Student: The target is a cupin domain-containing protein from Bacillaceae: MENIFNLQELMNKFKGSEHSYNEFFNTSSMSVGIYELKAGEIDTQQPHTEDELYFIISGESQMFVGENHFTVKDGSFVFVEKNVKHQFYDIKKDLTVIVIFSPAEYTLAK

The starting nanobody, numbered sequentially, is: QVQLQESGGGLVQPGGSLRLSCAASGDISGINIVGWYRQAPGHQRELVAVKYGDYATVYTESVKGRFTISRDNARKMVYLQMNSLKPEDTAVYYCNAIKNDSPSPKDPPEDYWGQGTQVTVSS

A model of the two together, with the target as the first chain:
Amino acid sequence: MENIFNLQELMNKFKGSEHSYNEFFNTSSMSVGIYELKAGEIDTQQPHTEDELYFIISGESQMFVGENHFTVKDGSFVFVEKNVKHQFYDIKKDLTVIVIFSPAEYTLAK
Amino acid sequence: QVQLQESGGGLVQPGGSLRLSCAASGDISGINIVGWYRQAPGHQRELVAVKYGDYATVYTESVKGRFTISRDNARKMVYLQMNSLKPEDTAVYYCNAIKNDSPSPKDPPEDYWGQGTQVTVSS
Repeated sequence: MENIFNLQELMNKFKGSEHSYNEFFNTSSMSVGIYELKAGEIDTQQPHTEDELYFIISGESQMFVGENHFTVKDGSFVFVEKNVKHQFYDIKKDLTVIVIFSPAEYTLAK
Repeated sequence: QVQLQESGGGLVQPGGSLRLSCAASGDISGINIVGWYRQAPGHQRELVAVKYGDYATVYTESVKGRFTISRDNARKMVYLQMNSLKPEDTAVYYCNAIKNDSPSPKDPPEDYWGQGTQVTVSS
């Protein structure tokens, strides 16, 4: 298991991926990936069965988590409790986001 | 599968109003994002309005205050009320619906489009 990861190397590795979300780390207790959305793009994500922590590396967007609406930008952390509806909307600048799931994404999915 | 069919387009004078309707058929369960887009000749398709369930609604700047997107789930309908129409609103208008799937690499969102309805605003 690798213990160290480099953001630029990961982004280069995922360049040209057909997916917006690319996982780079997975254990029984967590998973981590990079989520990228273009300005003006529609975020289509669904609620997850796991808790999530988002870190906005770069970008600017509106976001809702449940009934709470706020602006996110470079350096924002966003916590999303499991099963809570959440999406970015009105994306003004391309988003690059680290997403941490605990436990690993889809571990608790039916 | 979901199928979308627009109606309500037509010719209207500047300052007039139209209501576009979008009838959905098939299994609409899981559709939480609906929208209207438009394409004028020589231009790319552009967002007009997108409704994220009851959580958020986004309009392009040029239509804010004039257009209203709404949804009636019981009737499987999406509407665009267009008021104070301008010649610049002339375009083919497309209904869009997205089943709100996780952004998993193996399970992309299902993206559905209608065939479009022409709106012409003539001075």

Tutor: Every structure and outcome here comes from computer prediction rather than measurement.

Student: Is the Y55H mutant predicted to bind more tightly than the starting design?

Tutor: No, predicted binding is essentially unchanged. In CDR2, histidine keeps tyrosine's contacts with target Phe64 and Lys85 and the backbone hydrogen bond to His69, losing only Gly66. A smaller ring seems adequate. The starting design remains the incumbent, our best so far.

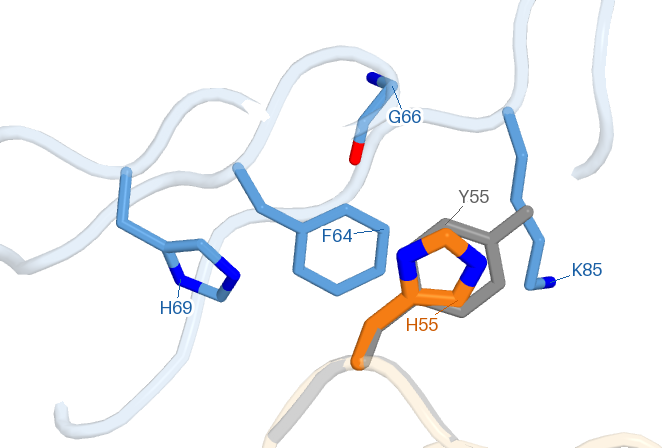
Y55H beside target Phe64, Gly66, His69 and Lys85, with the old side chain gray, the new orange and the target's residues blue. Throughout, dashed lines are the polar contacts of just the one model drawn; a bond that most other predictions lack is treated as absent in the text.

Student: True or false: D101Y with K106R binds less tightly than the incumbent.

Tutor: True, as modelled. In CDR3, Lys106 only grazes target His19, whereas arginine makes a backbone hydrogen bond there, meets Tyr21 and forms a salt bridge with Glu105. Binder position 101 loses its faint touch on target Gln46. These contacts don't explain the loss, and neither swap stays.

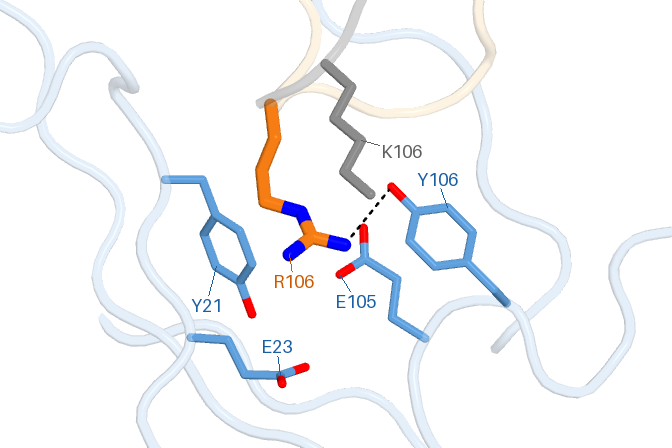
K106R near target Tyr21, Glu105 and Tyr106, with the old binder overlaid on the new pose.

Student: How does V58G with P105R fare?

Tutor: Far worse, with no reliable binding mode predicted. The binder's Val58 rests against target Tyr89 and Asp90, while its Pro105 brushes His19 and Tyr21. Glycine removes a side chain and arginine adds a bulky charge; either could be responsible.

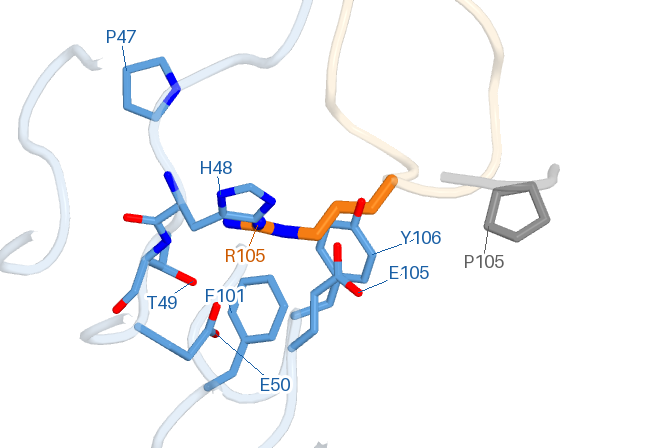
P105R overlaid on the earlier pose, near target His48, Phe101 and Glu105.

Student: With A56L, is binding tightened or loosened?

Tutor: Greatly loosened, by the look of the prediction, which no longer places the binder convincingly. Ala56 in CDR2 sits against target Phe64 and Tyr89. Leucine is hydrophobic too, so I infer that there is little room beside those rings.

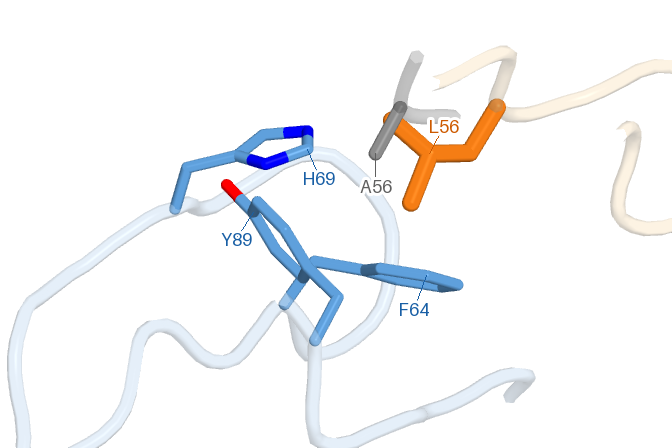
A56L beside target Phe64, His69 and Tyr89.

Student: Say we introduce Y55K, A56N and P103D. Gain, loss or no real change?

Tutor: A large predicted loss, without a trustworthy pose. Binder Pro103 has no stable contact to lose, but Tyr55 and Ala56 both touch target Phe64. Lysine would bring like charge toward target Lys85, and asparagine enlarges position 56, though the swaps can't be separated.

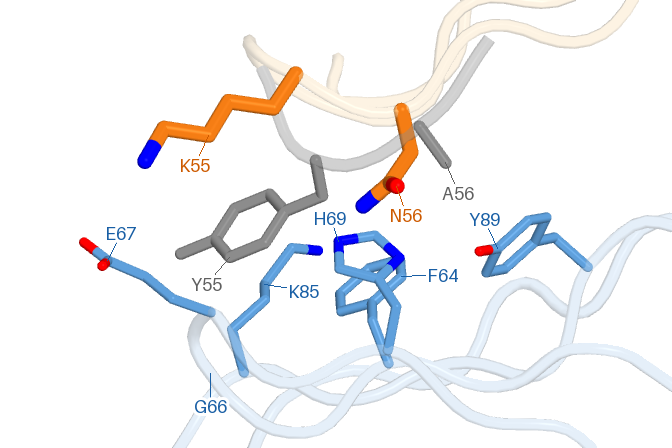
A56N and Y55K overlaid on the earlier pose, near target Phe64, Lys85 and Tyr89.

Student: Do I98Y, S104M and P105M together bind more tightly than the incumbent?

Tutor: Yes, in the prediction, so this mutant takes over. All lie in CDR3. Where proline made glancing contact, Met105 nestles among target Tyr21, Tyr35, His48, Val99 and Phe101, with a backbone hydrogen bond to Glu105. A flexible, nonpolar chain suits such an aromatic pocket. Binder Met104 adds target Glu105 to serine's contact with Tyr106, while Tyr98 keeps isoleucine's partners, Ile42 and Thr44. Filling the pocket is a plausible explanation, but no swap is isolated.

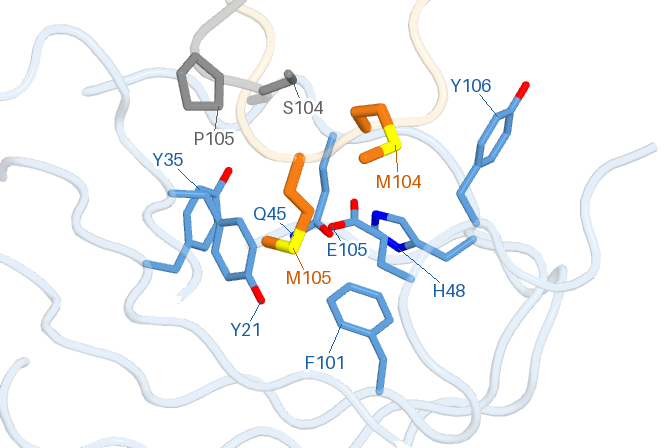
P105M and S104M near target Tyr21, Tyr35, Phe101 and Tyr106, with the old binder overlaid on the new pose.

Student: True or false: V58G alone binds less tightly than the incumbent.

Tutor: True, predicted binding is much weaker. Glycine loses valine's contact with target Tyr89 and hardly reaches Asp90. Binder Ile33 and Tyr52 also leave target Ile42, and new contacts elsewhere don't compensate. Valine probably helps seat this whole face.

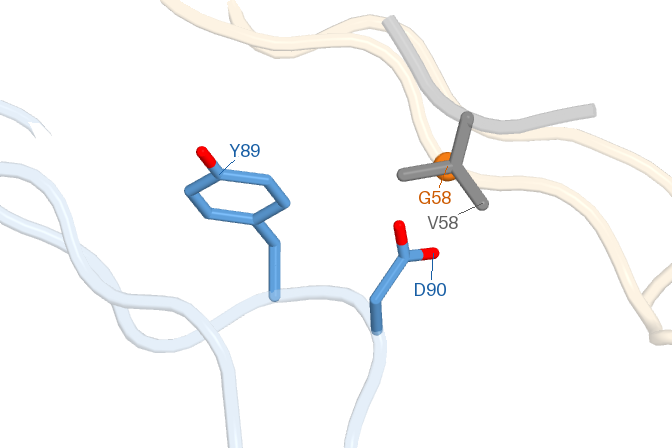
V58G beside target Tyr89 and Asp90.

Student: How do V58D, M104S and M105L fare together?

Tutor: Worse, as computed. Binder Asp58 hydrogen-bonds to the backbone of target Asp90, but brings like charges together and gives up Tyr89. Binder Ile33 and Tyr52 again leave target Ile42. In CDR3, Leu105 keeps methionine's pocket contacts and adds target Gln45, while Ser104 hydrogen-bonds to target Glu105. I suspect the aspartate most, without proof.

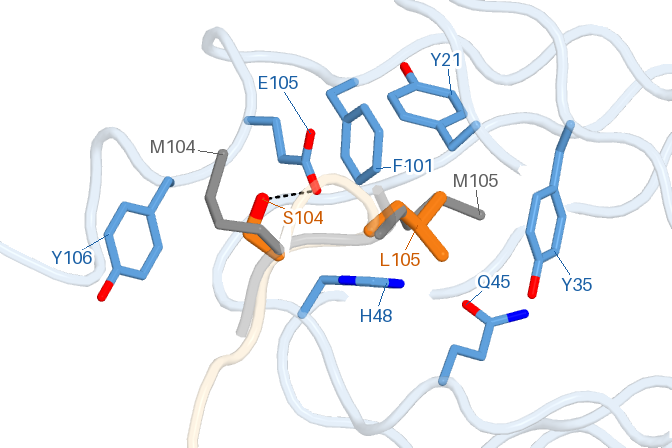
M105L and M104S near target Tyr21, Tyr35, Phe101 and Glu105.

Student: Does K106I tighten or loosen binding?

Tutor: It loosens it, going by the model. Like the incumbent's lysine, isoleucine lies against target His19 and Tyr21 and makes a backbone hydrogen bond to His19. The contacts offer no explanation, and lysine stays.

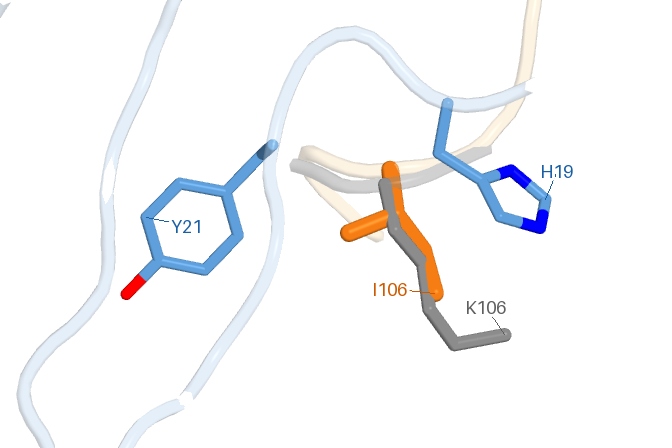
K106I beside target His19 and Tyr21.

Student: Suppose we make Y55E and D101E. Gain, loss or no real change?

Tutor: A predicted loss. Binder Glu55 gains a salt bridge with target Lys85 and another hydrogen bond to His69, but loses Gly66 and approaches the negative Glu67. Binder Glu101 loses aspartate's slight touch on target Gln46, and neighbouring Asn100 loses its backbone bond there. Repulsion or the missing ring may outweigh the salt bridge, though either swap could contribute.

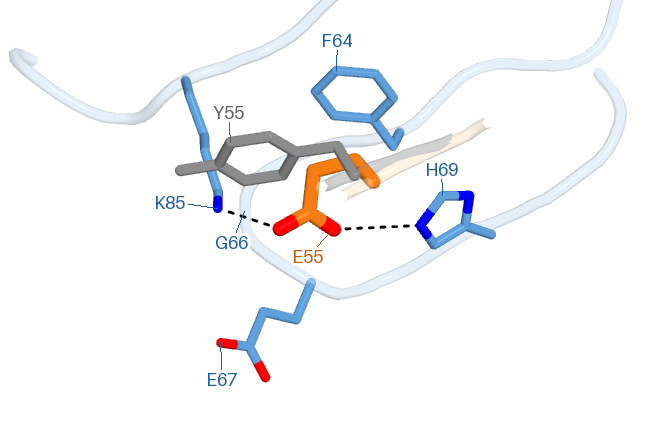
Y55E among target Phe64, Glu67, His69 and Lys85.

Student: Does I33L with Y52D bind more tightly than the incumbent?

Tutor: No, predicted binding is far weaker, and the pose becomes uncertain. Ile33 in CDR1 touches target Ile42 and Thr44, and Tyr52 in CDR2 spans target Ile42 and Tyr89. Putting a short acid on that largely hydrophobic patch seems the harsher change, but leucine's different branching could also matter.

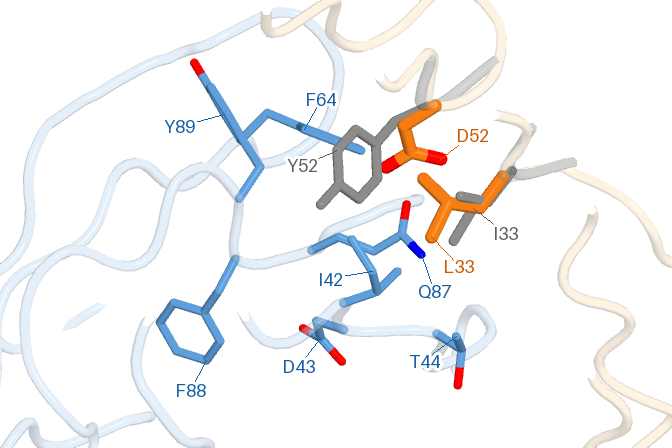
Y52D and I33L overlaid on the earlier pose, near target Ile42, Thr44 and Tyr89.

Student: True or false: Y98I with P109R binds less tightly than the incumbent.

Tutor: False; it is predicted to bind more tightly and becomes the incumbent. The restored Ile98 touches target Ile42 and Thr44, as tyrosine does. Binder Arg109 keeps proline's contact with target Thr44 and hydrogen-bonds to Ile42's backbone. Elsewhere, binder Asn32 bonds to target Gln46 and Pro103's backbone to His48, while Asn100 loses its backbone bond to Gln46. The gain could come from either swap or from loops resettling.

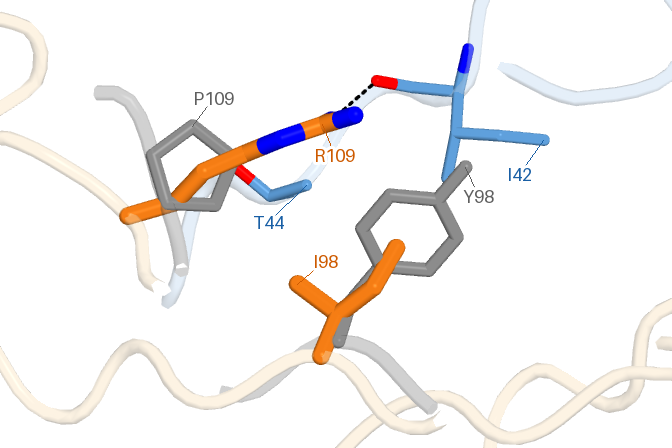
Y98I and P109R beside target Ile42 and Thr44.

Student: How does R109G fare?

Tutor: Better, in the model, so glycine is carried forward. It has no lasting target contact, giving up arginine's hold on Ile42 and Thr44. However, binder Pro108 gains a backbone hydrogen bond to target Thr44, and Met105 now reaches target Tyr54, although Asn100 loses a hydrogen bond to Thr44. Glycine's flexibility may let CDR3 settle better, and arginine's own bond appears dispensable.

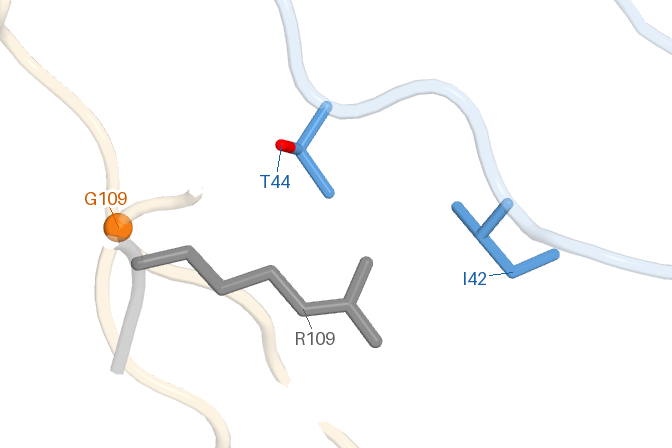
R109G beside target Ile42 and Thr44.

Student: With N32L and Y55I, is binding tightened or loosened?

Tutor: Sharply loosened, the prediction suggests. In CDR1, Leu32 still touches target Gln46 but cannot make asparagine's hydrogen bond. Binder Ile55 keeps target Phe64, Lys85 and the backbone bond to His69, losing Gly66. Histidine loses Gly66 harmlessly in the earlier mutant, so the missing ring or the lost Gln46 bond is a likelier cause.

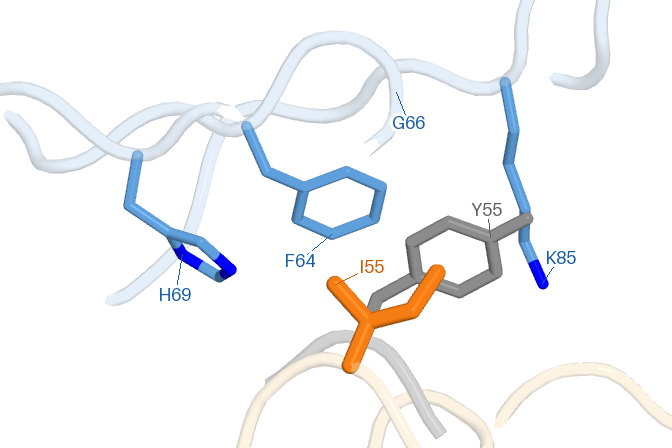
Y55I among target Phe64, Gly66, His69 and Lys85.

Student: Say we make N100Q. Gain, loss or no real change?

Tutor: A computed loss. Asn100 in CDR3 hydrogen-bonds to the backbone of target Thr44 and lies against Gln46. Glutamine keeps only the Gln46 contact, and binder Met105 slips away from target Tyr54. The extra carbon probably carries the same amide out of bonding position.

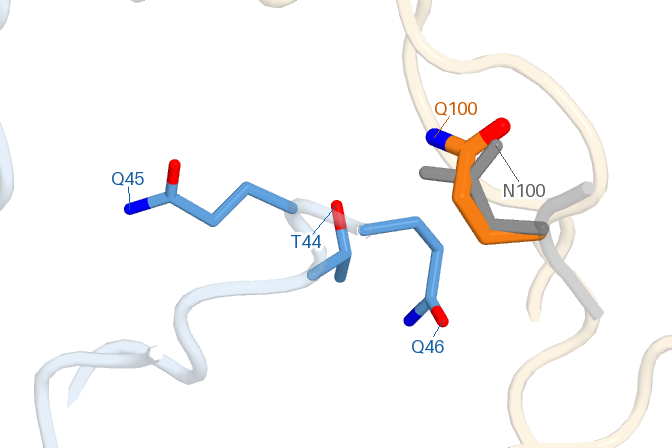
N100Q beside target Thr44, Gln45 and Gln46.

Student: Does a mutant with I33T, N100G and D107K bind more tightly than the incumbent?

Tutor: No, it is predicted to be much weaker, with no dependable placement. Threonine shrinks the binder's nonpolar cover over target Ile42 and Thr44, glycine removes the amide that bonds to Thr44, and lysine reverses a charge that only skims Thr44. Several changes converge on one target loop, so I can't single one out.

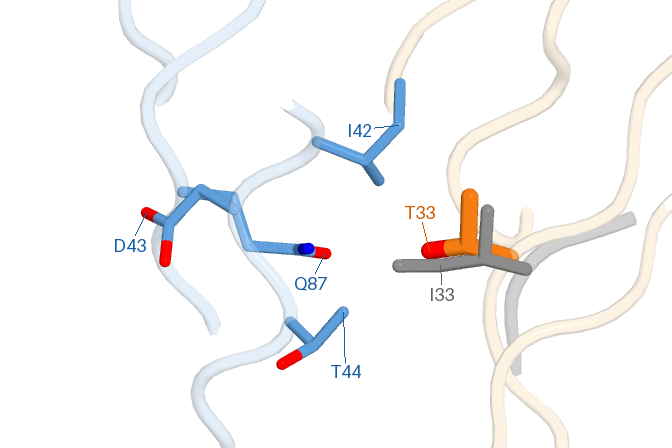
I33T near target Ile42, Asp43, Thr44 and Gln87.

Student: True or false: V50A with D107S binds less tightly than the incumbent.

Tutor: True, as predicted. Val50 in CDR2 presses against target Ile42, which alanine scarcely reaches. Binder Ser107 grazes target Thr44 just as aspartate does. Thinner hydrophobic packing is a reasonable guess, though binder Tyr55 also leaves target Gly66, and binder Lys64 nears the like-charged target Lys92.

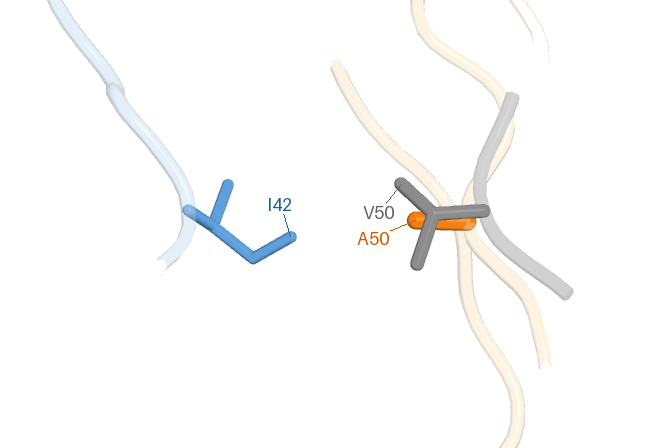
V50A beside target Ile42.

Student: How does P103F with P108L fare?

Tutor: Worse, by prediction. Binder Phe103 keeps proline's contact with target Tyr106 but loses the backbone hydrogen bond to His48. Binder Leu108 retains the backbone bond to target Thr44. Removing both prolines may leave CDR3 less well shaped, but their effects aren't separated.

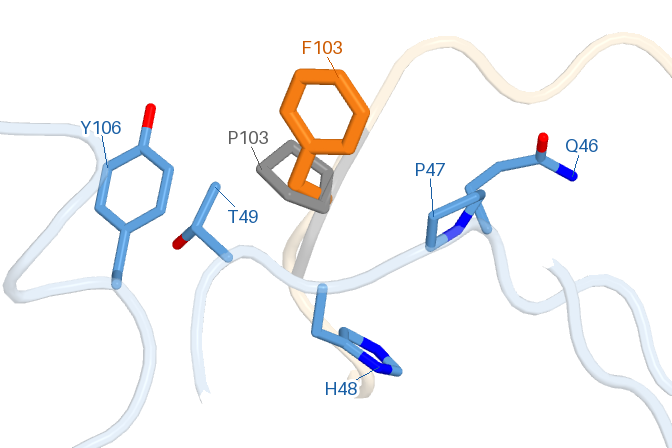
P103F near target Pro47, His48, Thr49 and Tyr106.

Student: Which design comes out best overall?

Tutor: The one carrying S104M, P105M and P109G, with a confidently modelled interface and far better predicted binding than the start. Its sequence is: QVQLQESGGGLVQPGGSLRLSCAASGDISGINIVGWYRQAPGHQRELVAVKYGDYATVYTESVKGRFTISRDNARKMVYLQMNSLKPEDTAVYYCNAIKNDSPMMKDPGEDYWGQGTQVTVSS

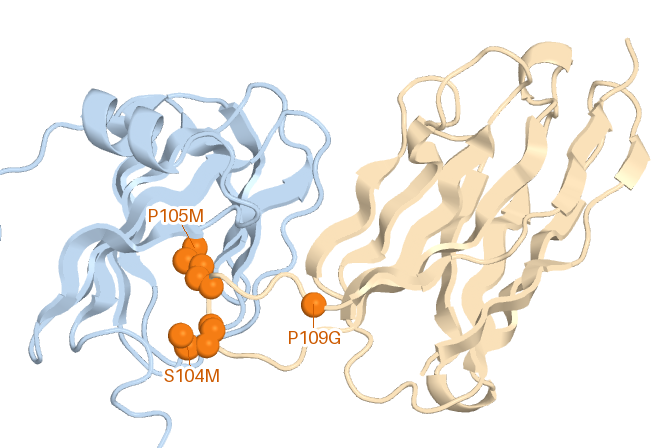
The final complex, target pale blue and binder pale orange, with side chains that differ from the start as orange spheres.

Student: What does this target want from a binder?

Tutor: The predictions favor a nonpolar side chain such as methionine at binder position 105, filling the target pocket of Tyr21, Tyr35, His48, Tyr54, Val99 and Phe101, with binder Met104 alongside. They favor hydrophobic cover of target Ile42 by binder Ile33, Val50, Tyr52 and Ile98. Around target Phe64 and Tyr89, they favor a small residue at binder position 56, valine at 58 and, more tentatively, an aromatic ring at 55.

Along the target loop from Thr44 to His48, the preferred partners are the binder's short amides, Asn32 and Asn100, and the backbones of Pro103 and Pro108. Glycine beats arginine at 109, and lysine beats isoleucine at 106.

The clearest things to avoid are bulk at binder position 56, glycine at 58 and a longer amide at 100. Acids at 52, 55 and 58 also look unfavorable, though they appear only in combinations. A new salt bridge alone is no assurance of better predicted binding.